Substitutions in a minibinder against an SRPBCC domain-containing protein

The binder covered a largely hydrophobic surface on an SRPBCC domain-containing protein from Actinomycetes, formed by a helical stretch, part of a strand and nearby loops. All structures and binding effects described here were computed, and only experiments could confirm them.

Target sequence: MSTIRWPAGHTPDGAAIHVVNTGTTTAPPEAVWTWLIRPDHWAEYYGNVKKVKHISGPWPEVAIGSTFSWMTFNTRVTTKVTEFDPYARLAWTGGGLGSVGHHAWRLTPTGDGRTEIHTEETQRGAASRLFAPMLRRNMRTWHQRWVDELAVIAAGGRRP

Starting binder sequence: MDVFDIIAAIAEFLLENGDDDEFDQFADFALQFFDYEGKSPEDVAELLDILDEFRERLRRRRR

Computed backbone of the complex, before any changes:
């Protein structure tokens, strides 16, 4: 139902890339959240993550202002958490290679006891525009894997 | 502006403002993109020539 809260300059209109992915899990939002806010454990379930490194702010559980770097798509990106509504919304702004993106997550309990996992990302910048056909396809594919693996690990009863 | 002009412009930016790792990441993306687009061997050779030119400039500046 509710939309992503896009910061100024990161809206889908005019973005070089905009991808949307969704999934569901039998886990409650709290279990999904616990894994999502631990970038140091993302690589346990999401294969497109390497070399997570804390820079500043709350850690290892992230919150508003947490800043860290990590490798994704074989690119080092620096990431800052800009939205943090426990169990419901997490978003960050990140950049690398002269591009900047906003990546947002929304968790919604469904009426059947499941949780909907919704994520969107926009990217802008010259490299994003140049490589958009390839990057959009790769991001759509890999972000769906992220959603699906997050859904699985959250339902497994283990904590990060 | 063709694809090679854009690549050279980004490479020039990275030479001035980035580090060796950022250039290598960009070069890898450019090569992957040419493969994804099915670019001809002649286009790939031109890309490699451009990237080699910038790598040599980067090496000279970092010595």
């Amino acid at each position: 139902m509710s939309t992503i809260r896009w910061p100024a300059g990161h809206t889908p209109d005019g973005a070089a890339i905009h991808v949307v992915n969704t999934g569901t899990t039998t886990a409650p939002p709290e279990a999904v959240w616990t894994w999502l806010i631990r970038p140091d454990h993302w690589a346990e379930y999401y294969g497109n993550v390497k070399k997570v490194k804390h820079i500043s702010g709350p850690w290892p559980e992230v919150a508003i202002g947490s800043t860290f770097s990590w490798m994704t798509f074989n690119t080092r990106v620096t990431t800052k958490v800009t939205e943090f509504d426990p169990y419901a919304r997490l978003a960050w702004t990140g950049g690398g290679l002269g591009s900047v993106g906003h990546h947002a997550w929304r968790l919604t309990p469904t009426g059947d006891g499941r949780t909907e996992i919704h994520t969107e990302e926009t990217q802008r910048g010259a490299a994003s525009r140049l490589f958009a056909p390839m990057l959009r396809r790769n991001m759509r594919t890999w972000h769906q894997r992220w959603v699906d693996e997050l859904a699985v690990i959250a339902a497994g009863g283990r904590r990060p | 502006m063709d694809v090679f002009d854009i690549i050279a412009a980004i490479a020039e930016f990275l030479l001035e403002n980035g580090d060796d790792d950022e250039f290598d990441q960009f070069a890898d993306f450019a090569l992957q993109f040419f493969d994804y687009e099915g670019k001809s061997p002649e286009d790939v050779a031109e890309l490699l020539d451009i990237l080699d030119e910038f790598r040599e400039r980067l090496r000279r500046r970092r010595r």

The binder had 63 residues, so every higher residue number below belongs to the target. From its first helix, Ile6 and Ile10 met target Leu130. From its second, Phe26, Phe29, Ala30 and Phe33 gathered around target Phe131, Tyr36 lay against Pro133, Met134 and Arg137, and Gln25 hydrogen-bonded to the backbone of Arg76. This was the first working design.

Design 1. Q32E was expected to reduce affinity. Binder Gln32 had rested on target Met134, and a charge beside that nonpolar side chain may have been unfavorable, but the variant had no reliable pose in which to check this.

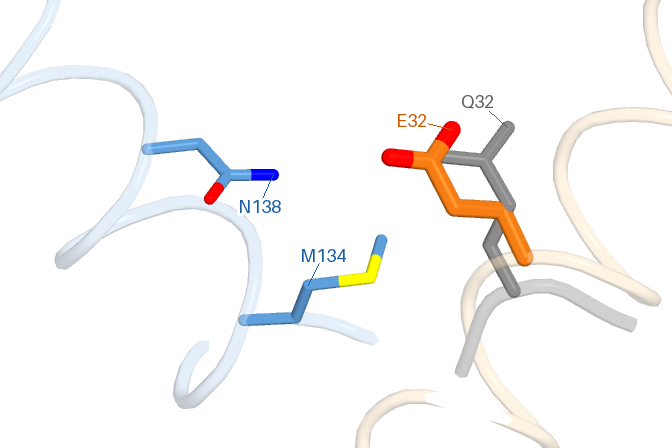
Q32E is shown with the old side chain in gray, the new one in orange, and target Met134 and Asn138 in blue. Only one of the repeated predictions is pictured each time, with dashes for its possible hydrogen bonds; only those that persist from model to model count as bonds in the text.

Design 2. F29Y with Y36H was expected to reduce affinity sharply. Binder Phe29 had sat among target Phe73, Thr75, Leu97, Phe131 and Leu135. The pair added a hydroxyl there and put a smaller, polar ring at position 36. The variant could not be placed with confidence, and the two effects could not be separated.

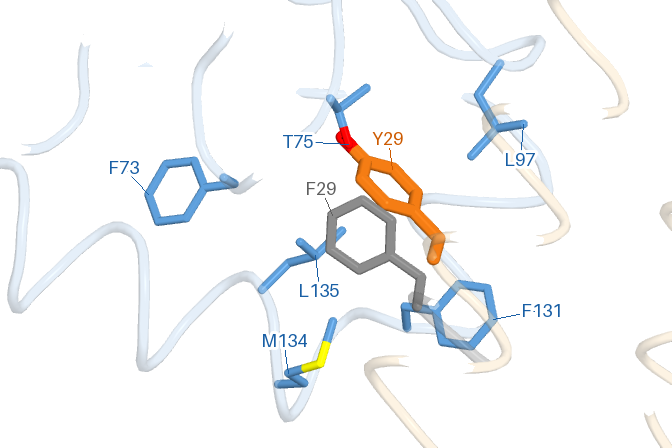
F29Y is shown among target Phe73, Thr75, Leu97, Phe131 and Leu135.

Design 3. Combining F29Y with A30M also brought a large drop in expected affinity. Binder Ala30 had lain against target Phe131, where methionine may have lacked room. With two changes and no dependable pose, that remained a guess.

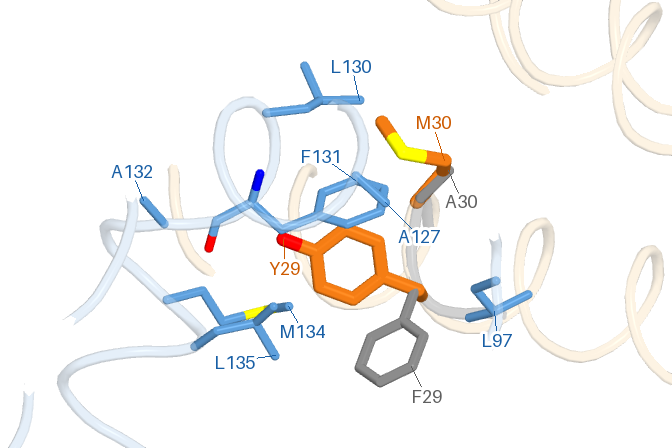
F29Y and A30M are laid onto the earlier pose near target Leu97, Leu130 and Phe131.

Design 4. Y36F was expected to enhance affinity and entered the working design. The binder's ring kept its contacts with target Pro133, Met134 and Arg137 but lost the hydrogen bond to the Pro133 backbone. A hydroxyl must shed water to bond at an interface, and this one perhaps did not repay the cost.

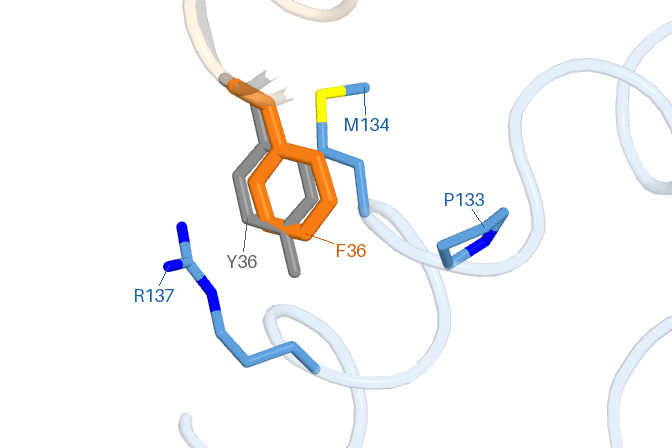
Y36F is shown beside target Pro133, Met134 and Arg137.

Design 5. With F36M, expected affinity fell steeply. No trustworthy pose emerged, but a flexible chain may have covered target Pro133, Met134 and Arg137 less well than the flat ring had.

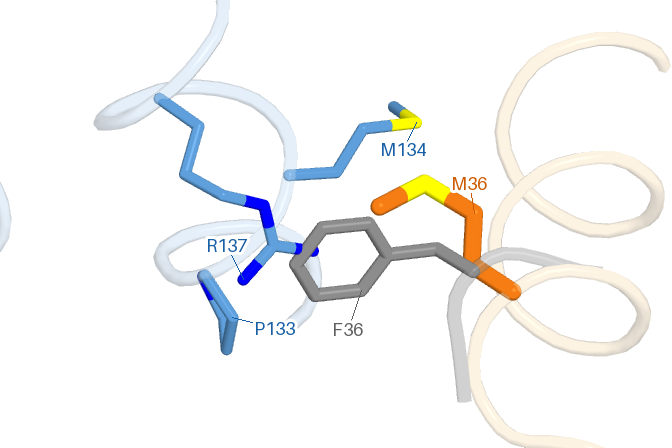
F36M is shown with target Pro133, Met134 and Arg137.

Design 6. F26W plus F36A was expected to reduce affinity greatly. One substitution enlarged the binder ring touching target Phe131, while the other removed the ring over Pro133. Crowding or lost packing could have been responsible, and the binding geometry was uncertain.

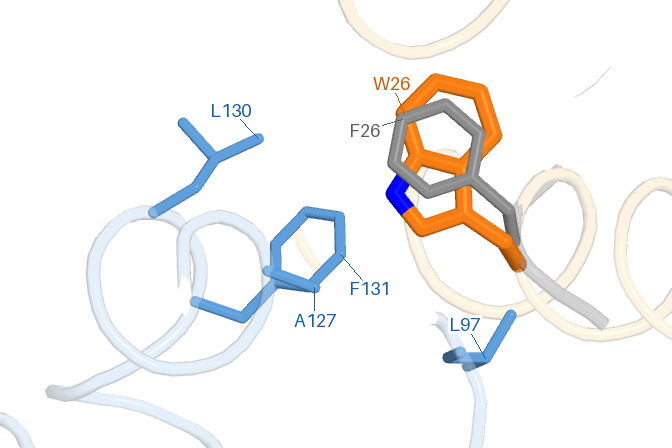
F26W is laid onto the earlier pose near target Leu97, Leu130 and Phe131.

Design 7. For F26L with F36I, the prediction was again much weaker binding. Both binder positions stayed hydrophobic, yet no convincing complex formed. Ring shape may therefore have mattered against target Phe131, around Pro133, or in both places.

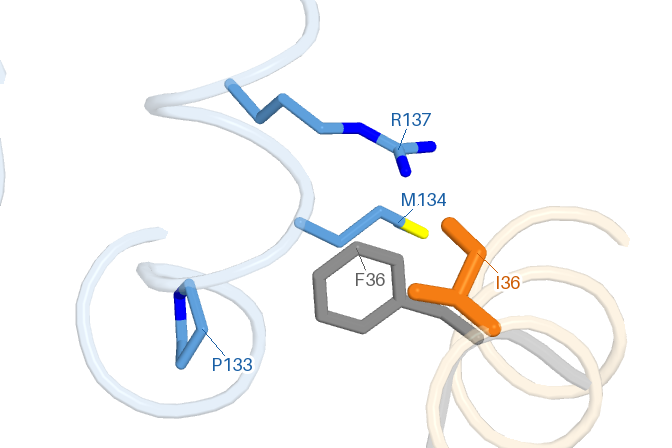
F36I is overlaid on the earlier pose beside target Pro133, Met134 and Arg137.

Design 8. I6V and F26I together were expected to reduce affinity markedly. Smaller binder side chains might have fallen short of target Leu130 and Phe131, respectively, though the pose was too doubtful to show this and neither change was tested alone.

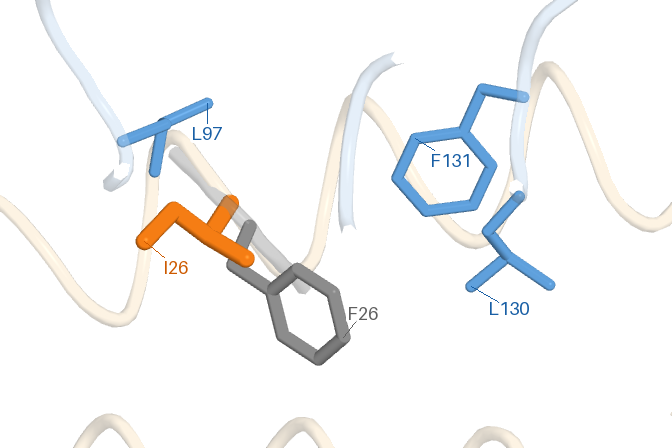
F26I is overlaid on the earlier pose with target Leu97, Leu130 and Phe131.

Design 9. E22L caused a large loss of predicted affinity. Binder Glu22 had only grazed target Leu97, and the leucine variant could not be positioned reliably. The contacts did not explain so large an effect.

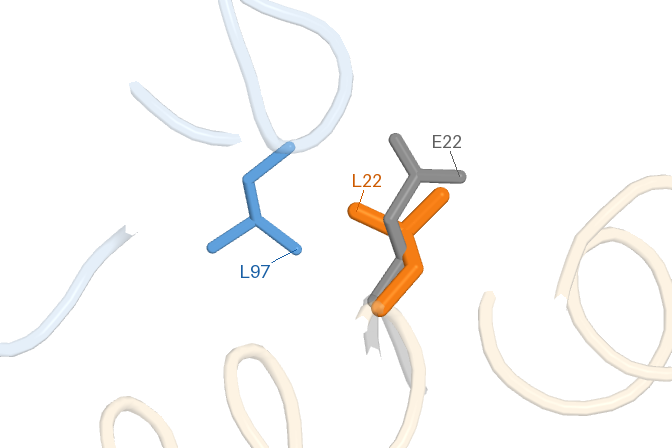
E22L is shown near target Leu97.

Design 10. F33Y was expected to reduce affinity. Binder Tyr33 lay against target Phe131 and Met134 just as phenylalanine had. Its hydroxyl gained no hydrogen bond to the target, which suggested a cost for placing a polar group in nonpolar surroundings.

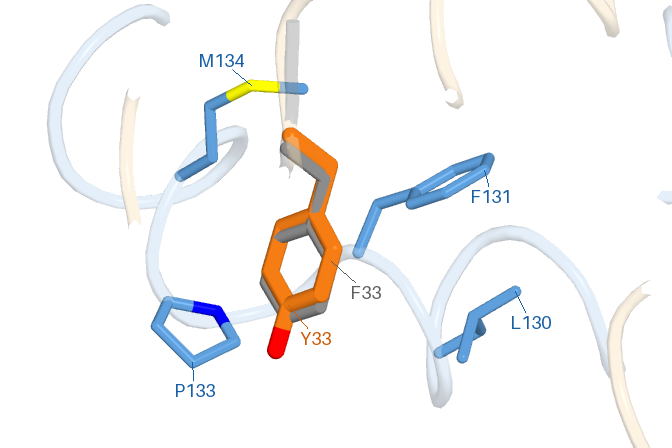
F33Y is shown against target Phe131 and Met134.

Design 11. F29Y alone left expected affinity about the same and was not kept. Binder Tyr29 retained the packing against target Leu97, Phe131 and Leu135 and hydrogen-bonded to Thr75 and the Phe73 backbone, while binder Gln25 lost contact with Leu97. Gains and costs may have cancelled. This cast suspicion on the partner substitutions in designs 2 and 3, although those were made before Phe36 was adopted.

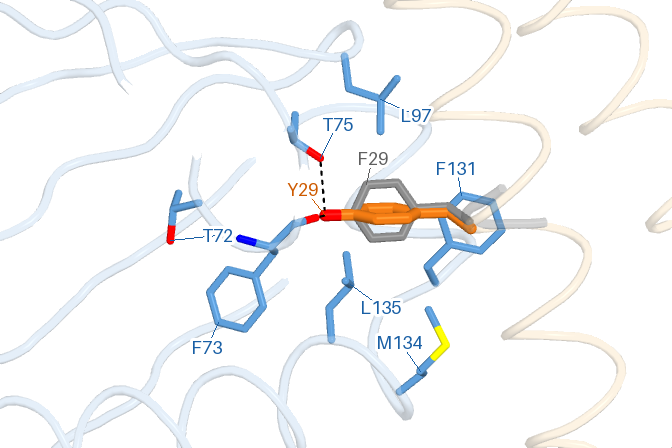
F29Y is shown with target Phe73, Thr75, Leu97, Phe131 and Leu135.

Design 12. F29M was expected to enhance affinity greatly and was carried forward. Binder Met29 kept the contacts with target Leu97, Phe131 and Leu135 and gave up the one with Thr75. No new contact accounted for the gain, but a flexible side chain may have fitted this hydrophobic patch more comfortably than a rigid ring.

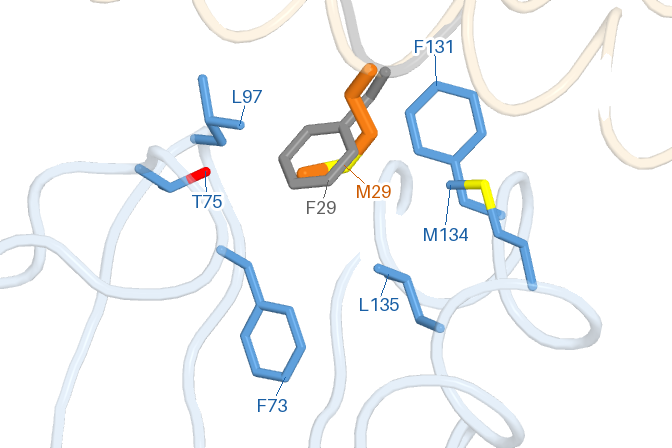
F29M is shown among target Thr75, Leu97, Phe131 and Leu135.

Design 13. I6L made little difference to predicted affinity, so the working design kept Ile6. Both isomers touched target Leu130, and the position of the branch seemed unimportant.

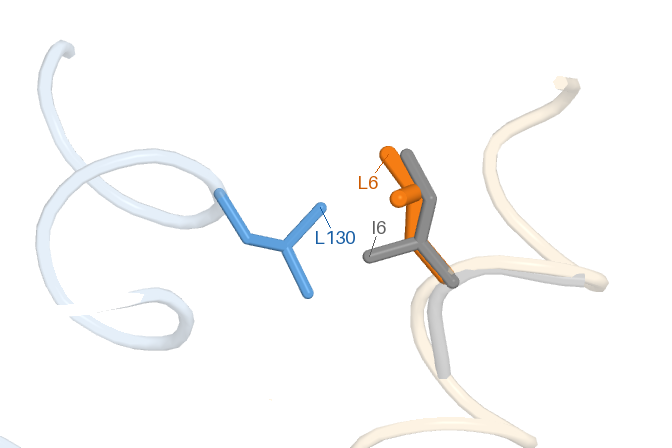
I6L is shown beside target Leu130.

Design 14. Q25H with M29H was expected to reduce affinity severely, and it gave no credible pose. Binder His25 may have missed the hydrogen bond to the target Arg76 backbone, while His29 brought a polar ring to the position facing Leu97, Phe131 and Leu135. Either could have caused the loss.

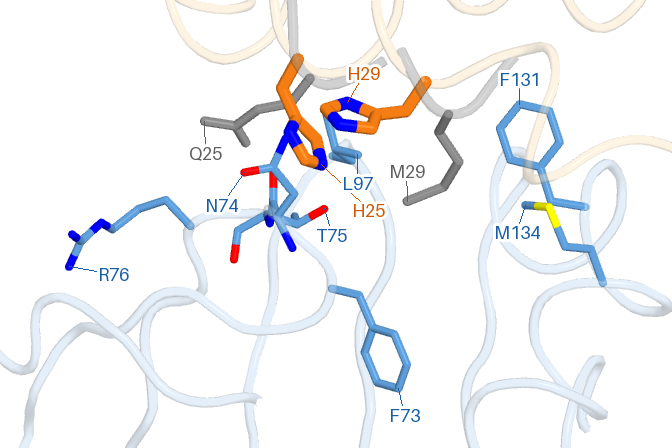
Q25H and M29H are laid onto the earlier pose near target Thr75, Arg76, Leu97 and Phe131.

Design 15. Q25E lowered expected affinity by a wide margin. The binder shifted, and Glu25 formed a salt bridge with target Arg137 in place of the hydrogen bond to the Arg76 backbone. Glutamate resembles glutamine in shape but is charged and lacks its hydrogen-bond donor, which may have unsettled the original arrangement.

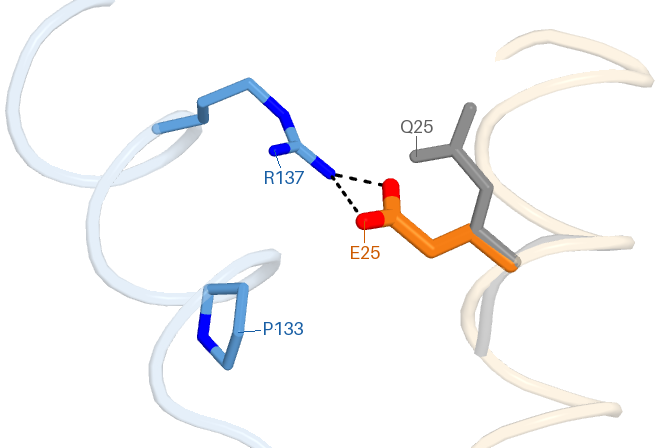
Q25E is shown near target Pro133 and Arg137, with the old binder laid onto the new pose.

Design 16. Together, I6Q and A30S were expected to enhance affinity, and both joined the working design. Binder Gln6 still met target Leu130, Ser30 still met Phe131, and binder Ile10 gained a contact with Ala127. The first helix may have settled more closely, but neither substitution could be credited alone.

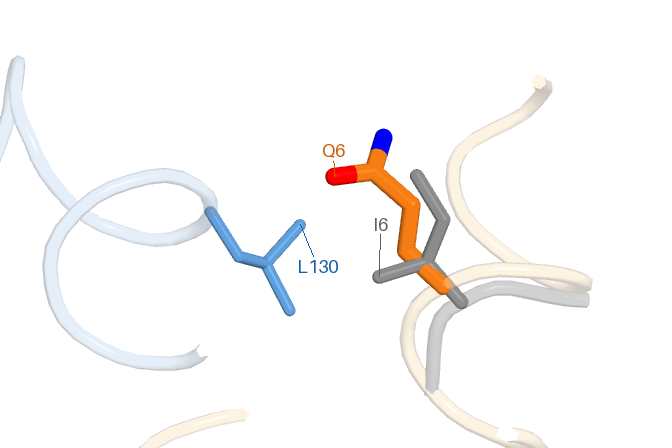
I6Q is shown next to target Leu130.

Design 17. Q25Y was expected to reduce affinity strongly. Binder Tyr25 leaned on target Thr75 and binder Leu14 reached Leu97, but the hydrogen bond to the Arg76 backbone was gone. As in design 15, new contacts apparently could not replace it.

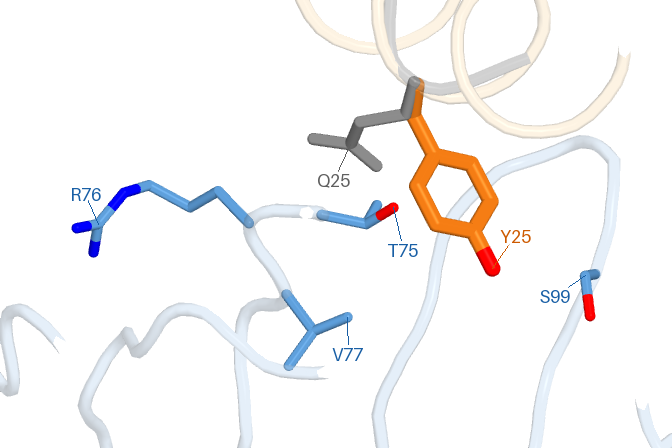
Q25Y is shown near target Thr75 and Arg76, with the old binder laid onto the new pose.

Design 18. Q32E, made this time on the updated working design, left predicted affinity essentially unchanged and was not adopted. Binder Glu32 touched target Met134 as glutamine had. The contrast with design 1 suggested that the effect depended on the rest of the interface.

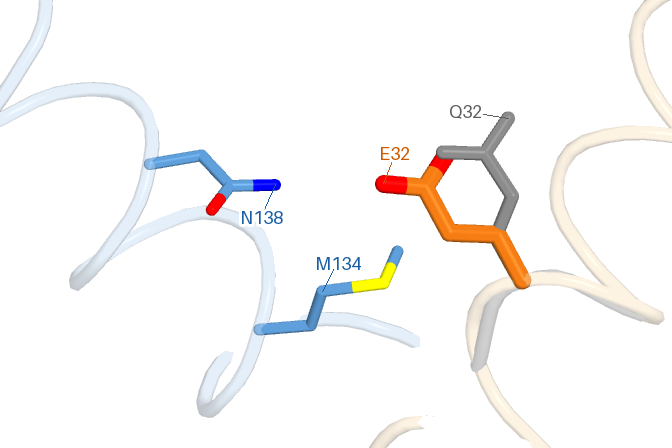
Q32E is shown with target Met134 and Asn138.

Design 19. E22Q was expected to leave affinity much as it was, and the binder kept Glu22. Either residue only brushed target Leu97. Taken with design 9, this hinted that polarity mattered more than charge here, though the backgrounds differed.

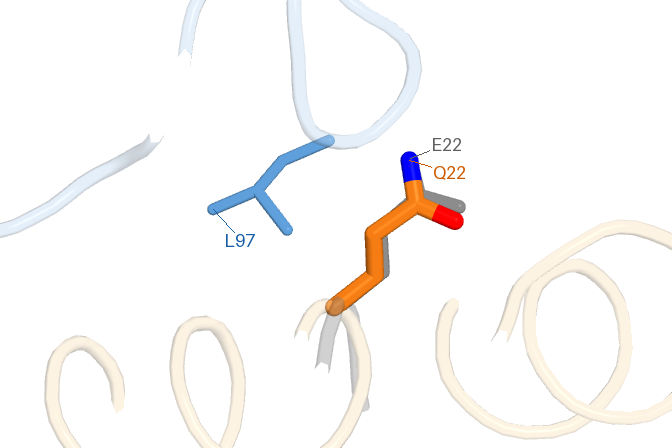
E22Q is shown close to target Leu97.

The best overall was design 16, which carried I6Q, F29M, A30S and Y36F and was expected to bind far more strongly than the starting binder. Its interface was predicted with confidence and included salt bridges from binder Asp19 and Asp21 to target Arg76.

Final binder sequence: MDVFDQIAAIAEFLLENGDDDEFDQFADMSLQFFDFEGKSPEDVAELLDILDEFRERLRRRRR

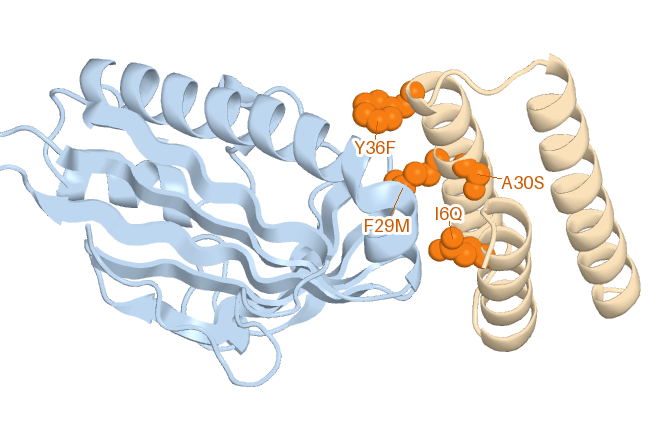
The whole final complex is shown with the target in pale blue, the binder in pale orange, and the side chains that differ from the start as orange spheres.

The predictions favored a binder with a hydrophobic helical face centered on target Phe131. That meant flexible methionine at binder position 29, phenylalanine over tyrosine at 33 and 36, and probably phenylalanine at 26 and a small residue at 30, though those two were changed only in pairs. On the first helix, Ile10 covered target Ala126, Ala127 and Leu130, while position 6 accepted leucine or, alongside Ser30, glutamine.

At the polar edge, the predictions favored binder Gln25 bonded to the target Arg76 backbone, along with a polar residue at 22. They disfavored replacing Gln25, putting leucine at 22 or removing the ring at 36. An added hydrogen bond or salt bridge did not by itself mean higher predicted affinity.